# Side-chain substitutions in a minibinder against ribonuclease VapC

The target is ribonuclease VapC from Comamonadaceae: MSVKYLLDTNTLIYAQKRQGQCLPRIAQHPSEGLVWSVVSLQELAFGMGKSAYPERMKAYLEALKHLYALLNFDGACAERAGQLRAQLALQGTPIGPYDLQIAATALVHGLTLVSRNTREFARVPGLLFEDWYE

The starting design is a 90-residue minibinder: MDLFEKVNEKVEEYTKESGEEFVFWVKVDDNRLLLIFLDENGNFKFGIFDGETEEITEVTLDELEEIAEEVTEEHRDAFEKFIEFLKESQ

Structure prediction before any mutation:
């Protein structure tokens, strides 16, 4: 079985809030077909730290950790992110730093990125992406 | 309405009535979902949503292990991981 999809931070937030079709689409895949990134864990942990009601997000993150492989942002990802950043800068089409890191992770692992931010990710050469919101 | 539209409506009603917060779901089969909620004390509550009755039935961990045998093959891994998660959270 091959891993197919990397879920971005906003897709995980939409799923947590049961907004759009993200949670239904996630539920339809085997757990080994979906992964997420420590970059997203960092962003969600920041949101949890700002929340007046962090226990729901804490429970959600623990469920995700049990169900789906959590990819590290390792040296290979970092090197690819640097190359991608330079490439996008030369194109005149920079993207946000966390989006850059997630896109690099998808490229390193040959994954399709799941994100609603399709306009920005369309700028990334070689990246496959899908929007599961609609 | 499809399964997910039905369960979203029921979860909205359930959370308003109970005060328990939805956490996540996994599929059992084409018609049933395992639902996880968090109560006000931080304890997990869980039940099975049935798309035909549109009701949530609270179940025990022993009952979940029995239901695991009924889970559609492609969802069994996620369902079993969820059971292990619940056991560790007790």
């Amino acid at each position: 079985m091959s891993v197919k999809y990397l879920l971005d931070t906003n897709t995980l937030i939409y799923a947590q809030k049961r907004q759009g079709q993200c949670l239904p689409r996630i539920a339809q895949h085997p757990s080994e077909g979906l992964v997420w990134s420590v970059v997203s864990l960092q962003e969600l942990a920041f949101g949890m730290g700002k929340s007046a009601y962090p226990e729901r997000m804490k429970a959600y993150l623990e469920a995700l950790k049990h169900l789906y492989a959590l990819l590290n942002f390792d040296g290979a990802c970092a090197e690819r992110a640097g190359q991608l950043r330079a490439q996008l800068a030369l194109q005149g089409t920079p993207i946000g730093p966390y989006d850059l890191q997630i896109a690099a992770t998808a490229l390193v692992h040959g994954l399709t990125l799941v994100s609603r931010n399709t306009r920005e990710f369309a700028r990334v050469p070689g990246l496959l992406f899908e929007d599961w919101y609609e | 309405m499809d399964l997910f539209e039905k369960v979203n409506e029921k979860v909205e009603e359930y959370t308003k009535e109970s005060g328990e917060e939805f956490v996540f779901w996994v599929k059992v089969d084409d018609n049933r979902l395992l639902l996880i909620f968090l109560d006000e004390n931080g304890n997990f509550k869980f039940g099975i949503f049935d798309g035909e009755t549109e009701e949530i039935t609270e179940v025990t961990l022993d009952e979940l292990e029995e239901i695991a045998e009924e889970v559609t093959e492609e969802h069994r891994d996620a369902f079993e991981k969820f059971i292990e998660f619940l056991k560790e959270s007790q």

The site is mostly helical. Target R18, L23 and P24 meet the binder's first helix and first strand, and that strand also reaches target R56, A59, Y60, L67 and Y68. The binder's third helix lies along target S31, E62, A63 and H66. All structures and binding changes here come from computation, not experiment. Each round modifies the working design, the best one so far.

## Round 1: D to N at position 77

D to N at position 77 leaves predicted binding about the same. Binder D77, in the third helix, hydrogen-bonds to target S31 but sits near the like charge of target E32. Neutral asparagine keeps the bond and rests against E32, while binder K81 loses its own bond to S31. The substitution is not kept.

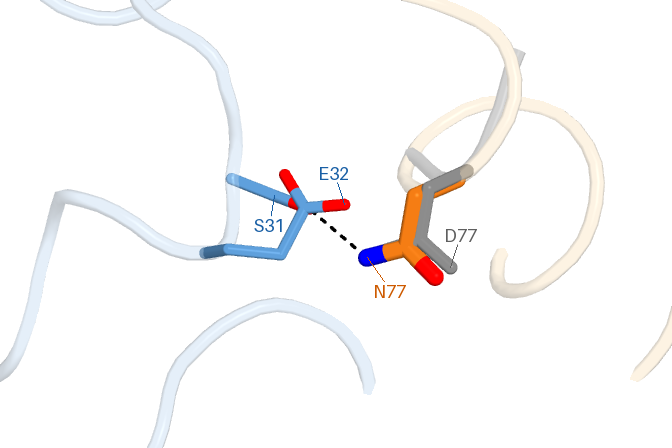
D to N at binder position 77, with the old side chain gray, the new one orange, and target S31 and E32 blue. Only one of the repeated predictions is pictured each time, with dashes for its possible hydrogen bonds; only those that persist from model to model count as bonds in the text.

## Round 2: E to Q at position 12 and E to L at position 74

With E to Q at position 12 and E to L at position 74, computed binding holds steady. In the first helix, glutamine gives up the salt bridge to target R18. In the third, leucine packs against target P30, which glutamate only grazed. The effects may cancel or both be small, and neither substitution is kept.

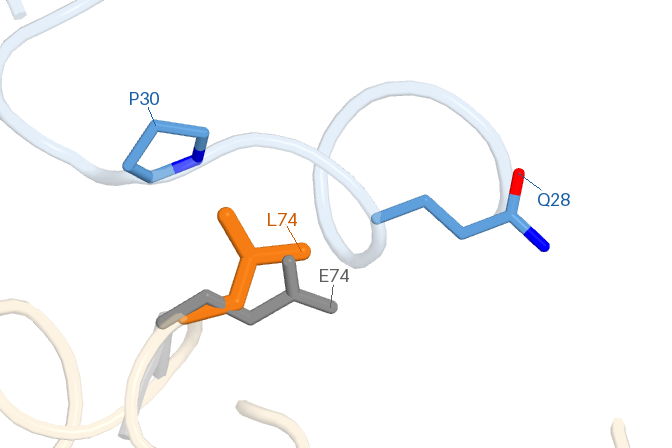
E to L at binder position 74, with target Q28 and P30.

## Round 3: K to M at position 27

K to M at position 27 makes predicted binding stronger. This first-strand lysine lies against target A27 and Q28, whereas methionine touches only A27. Binder F4 also loses contact with A27, and binder K81 its bond to S31. The gain therefore comes without added contacts, perhaps because a flexible, uncharged chain suits the alanine's nonpolar surface. M27 enters the working design.

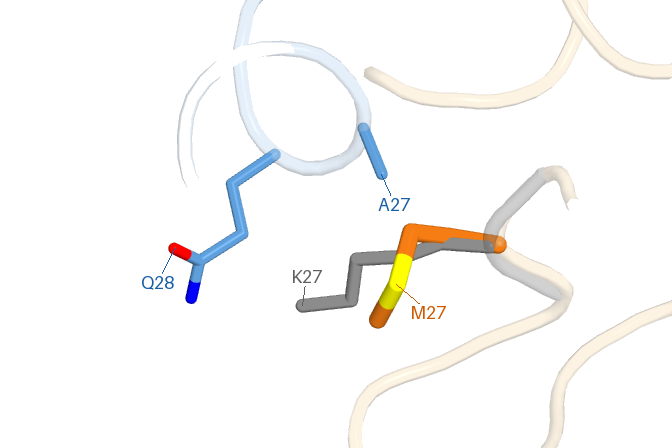
K to M at binder position 27, with target A27 and Q28.

## Round 4: D to N at position 77

On the M27 background, D to N at position 77 again has little effect on computed binding. The amide preserves the bond to target S31 and removes the charge beside target E32, suggesting that this repulsion costs little. The binder keeps D77.

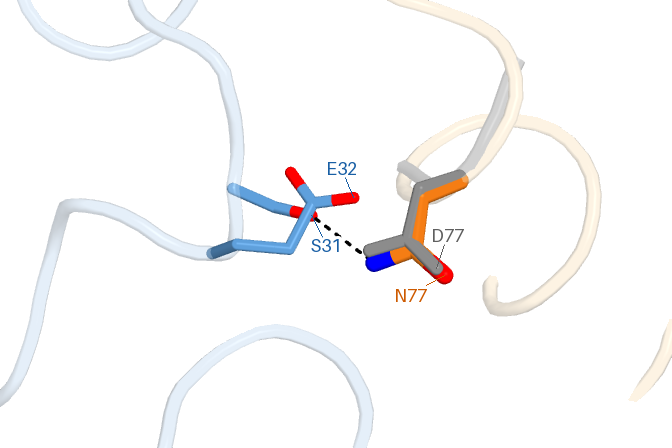
D to N at binder position 77, beside target S31 and E32.

## Round 5: V to Q at position 11 and F to D at position 85

Computed binding goes down sharply with V to Q at position 11 and F to D at position 85. In the first helix, glutamine replaces valine's packing against target R18 with a hydrogen bond. In the third, phenylalanine covers target E62, A63 and H66, but aspartate reaches only H66, bonding to it. Binder D77 and E88 lose their bonds to target S31 and H66. Lost nonpolar cover and an acid near E62 are plausible causes, though either substitution could be responsible. Both are dropped.

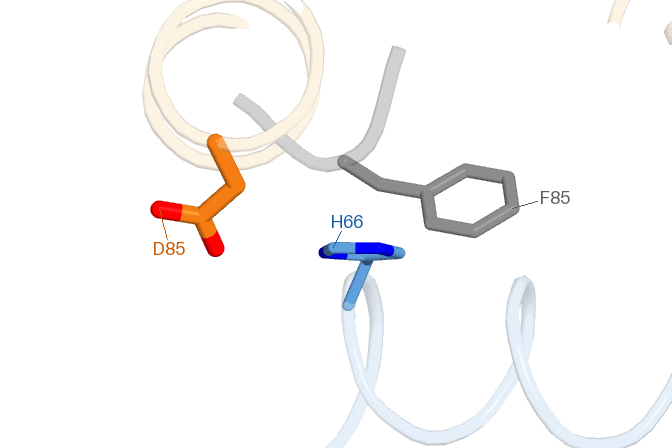
F to D at binder position 85, with target H66 and the old binder laid onto the new pose.

## Round 6: V to I at position 23 and F to A at position 82

Pairing V to I at position 23 with F to A at position 82 raises computed binding. On the first strand, valine touches target A59 and Y60, while the longer isoleucine touches R56 and A59. In the third helix, alanine nearly gives up phenylalanine's contact with target L67, and binder K81 now rests against target H66. Less bulk may let the helix settle, but the individual contributions are unresolved. Both substitutions join the working design.

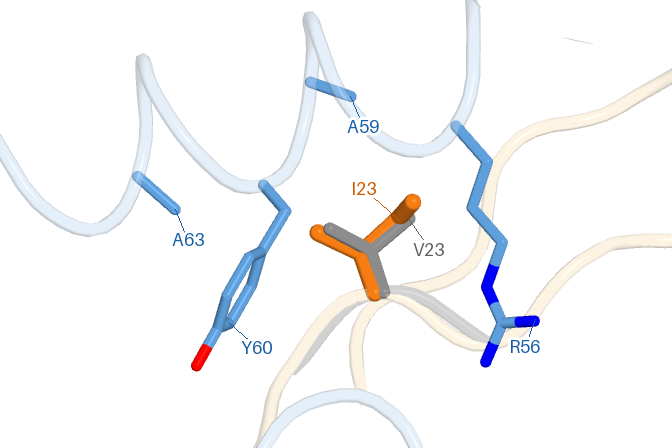
V to I at binder position 23, with target R56, A59, Y60 and A63.

## Round 7: V to F at position 11 and A to Y at position 78

Predicted binding is much weaker with V to F at position 11 and A to Y at position 78. Phenylalanine packs against target R18 as valine did. Tyrosine, in the third helix, still bonds to target S31 and adds packing with P30, S31 and Y68. However, the salt bridge from binder E12 to R18 disappears, as do contacts from binder I23 to target R56 and binder V26 to target L67. One or both rings may crowd the interface, and neither is kept.

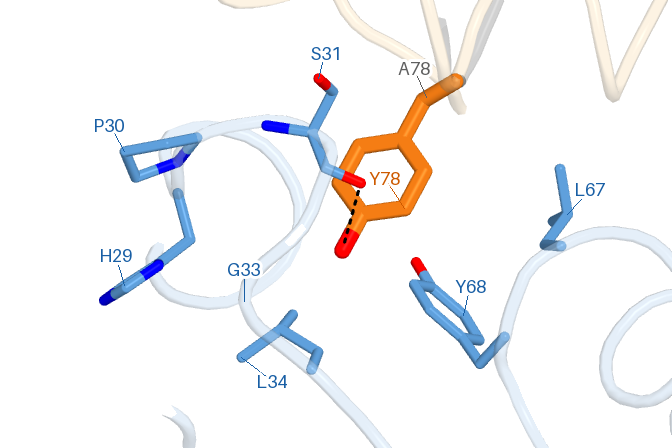
A to Y at binder position 78, with target residues including P30, S31 and Y68.

## Round 8: F to L at position 24 and E to Q at position 88

F to L at position 24 and E to Q at position 88 together leave computed binding essentially unchanged. The first-strand phenylalanine sits among target L23, Y60, L67 and Y68, whereas leucine only brushes A63 and L67. In the third helix, glutamine retains glutamate's bond to target H66. The contacts do not explain why so much packing can be spared. The working design stands.

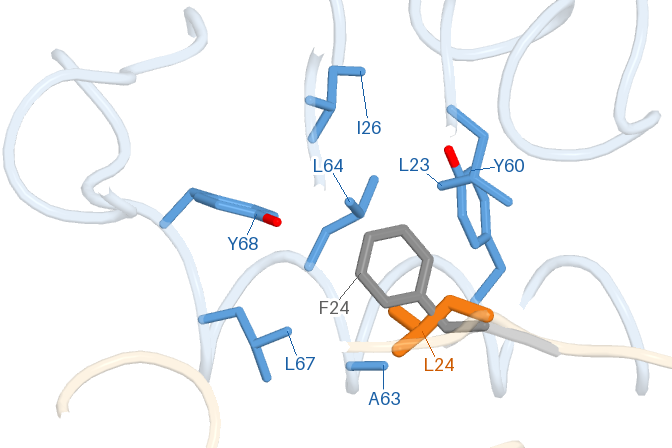
F to L at binder position 24, with target residues including L23, Y60, A63, L67 and Y68.

## Round 9: F to L at position 85

Predicted binding stays level with F to L at position 85. Leucine covers the same target residues, E62, A63 and H66, so nonpolar bulk appears sufficient without an aromatic ring. The binder retains F85.

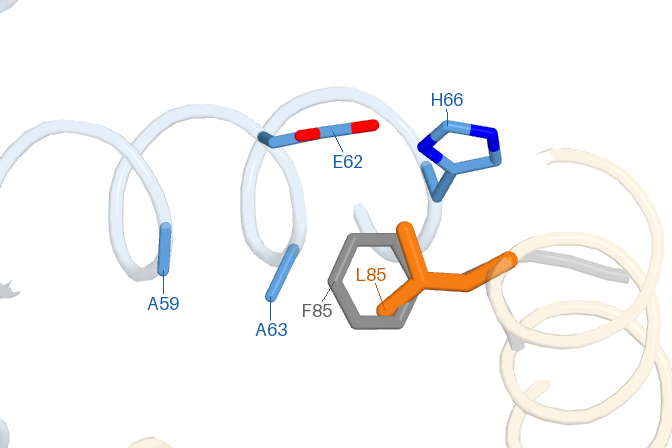
F to L at binder position 85, with target A59, E62, A63 and H66.

## Round 10: M to Y at position 27 and L to H at position 38

Combining M to Y at position 27 with L to H at position 38 lowers computed binding greatly. Tyrosine keeps contact with target A27 and adds Q28. On the second strand, histidine touches target A59 where leucine touched E55. Binder F4 comes away from target Q28, and binder F24 from target L23. The rigid tyrosine or the more polar histidine may disturb how the strands sit. Both are discarded.

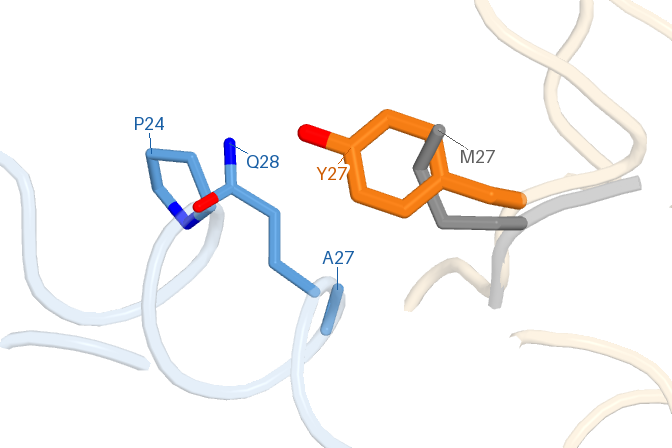
M to Y at binder position 27, with target P24, A27 and Q28.

## Round 11: E to Q at position 74 and F to K at position 85

E to Q at position 74 with F to K at position 85 gives weaker predicted binding. Glutamine, replacing a residue that only grazes target P30, bonds to the backbone of target Q28. Lysine touches target H66 but leaves E62 and A63, and binder E88 loses its bond to H66. As in round 5, a charged residue at position 85 accompanies a decline, although neither round isolates it. The pair is not kept.

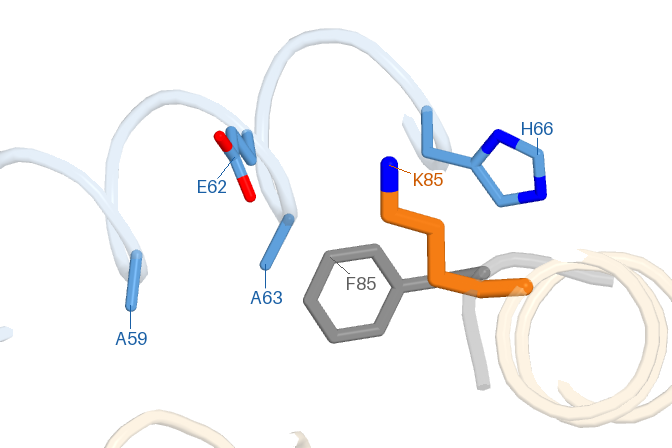
F to K at binder position 85, with target A59, E62, A63 and H66.

## Round 12: E to R at position 21 and F to Y at position 44

Computed binding scarcely moves with E to R at position 21 and F to Y at position 44. On the first strand, arginine loses the salt bridge to target R56 but packs against R56 and Y53, which may compensate. On the third strand, tyrosine meets target A59 just as phenylalanine does. Neither is adopted.

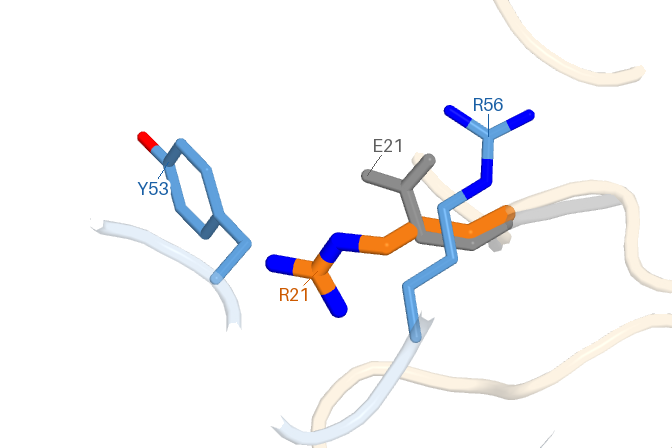
E to R at binder position 21, with target Y53 and R56.

## Round 13: D to S at position 77 and A to D at position 82

D to S at position 77 and A to D at position 82 make predicted binding far weaker. Serine bonds to target E32 instead of S31. Aspartate, like alanine, hardly reaches target L67, and binder K81 loses contact with target H66. A charge beside the nonpolar L67 is a likely cost, but serine's share is unknown. Both are dropped.

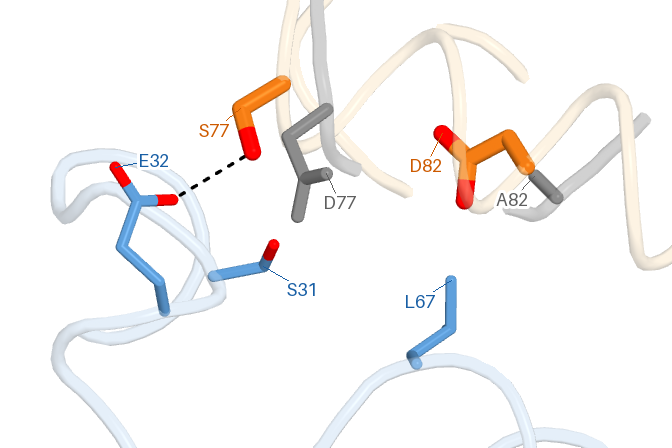
D to S at binder position 77 and A to D at position 82, with target S31, E32 and L67.

## Round 14: D to N at position 77

With binder I23 and A82 present, D to N at position 77 still yields similar predicted binding. Asparagine again bonds to target S31 and lies against E32, so neutralizing this position seems to offer little. D77 stays.

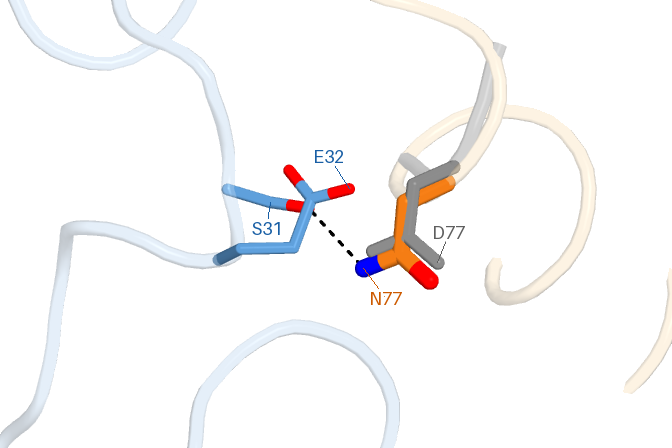
D to N at binder position 77, next to target S31 and E32.

## Round 15: V to I at position 11 and D to A at position 77

V to I at position 11 and D to A at position 77 produce no clear change in computed binding. Isoleucine preserves valine's packing against target R18. Alanine sheds both the bond to target S31 and the charge near E32, suggesting that aspartate's net contribution is small. Neither is carried forward.

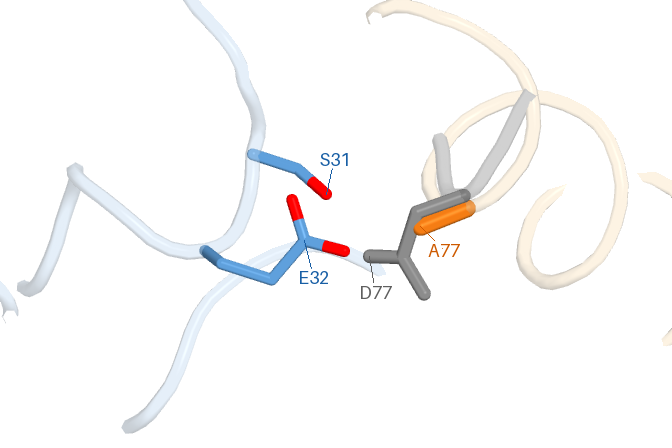
D to A at binder position 77, with target S31 and E32.

## Round 16: E to H at position 21

After E to H at position 21, predicted binding is much as before. Histidine lies against target R56 without the salt bridge, and binder F22 and I23 lose their backbone bond and packing with R56, respectively. These interactions appear dispensable, and the binder keeps E21.

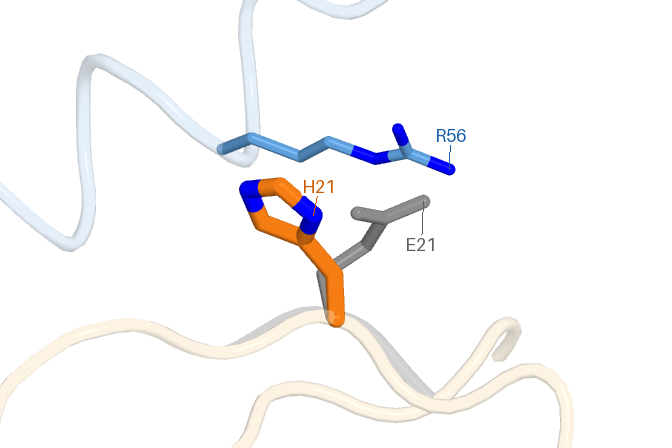
E to H at binder position 21, with target R56.

## The resulting design

The best design comes from round 6 and carries V to I at position 23, K to M at position 27 and F to A at position 82. Its predicted binding is stronger than the starting design's, and its interface is modelled with confidence.

Its sequence is: MDLFEKVNEKVEEYTKESGEEFIFWVMVDDNRLLLIFLDENGNFKFGIFDGETEEITEVTLDELEEIAEEVTEEHRDAFEKAIEFLKESQ

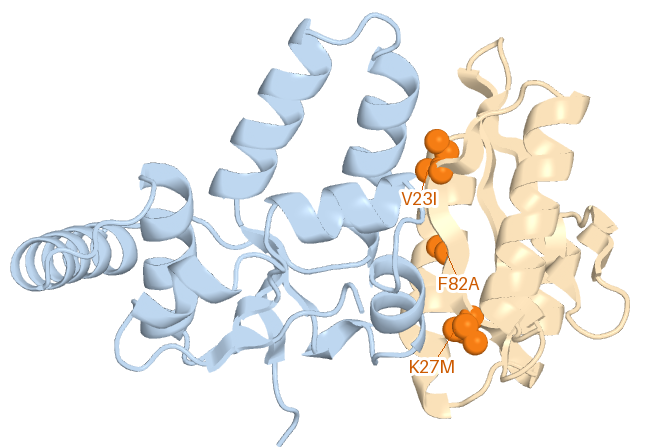
The final complex, with the target pale blue, the binder pale orange and side chains that differ from the start as orange spheres.

## What the target wants from a binder

The modelled interface rests on binder positions 22 to 27 against target R18, L23, A27, A59 and L67, flanked by the first and third helices. The predictions favor methionine over lysine at binder position 27, the only gain traced to a single substitution. They also favor isoleucine at 23 together with alanine at 82. Binder position 85 suits phenylalanine or leucine over target A63 and H66, and position 11 suits valine or isoleucine against target R18.

Polar contacts appear more negotiable. Designs lacking the salt bridge from binder position 12 or 21, or the hydrogen bond from 77, show similar computed binding. On evidence from paired substitutions, the predictions argue against charge at binder positions 82 and 85, glutamine at 11, histidine at 38 and aromatic rings at 11, 27 and 78.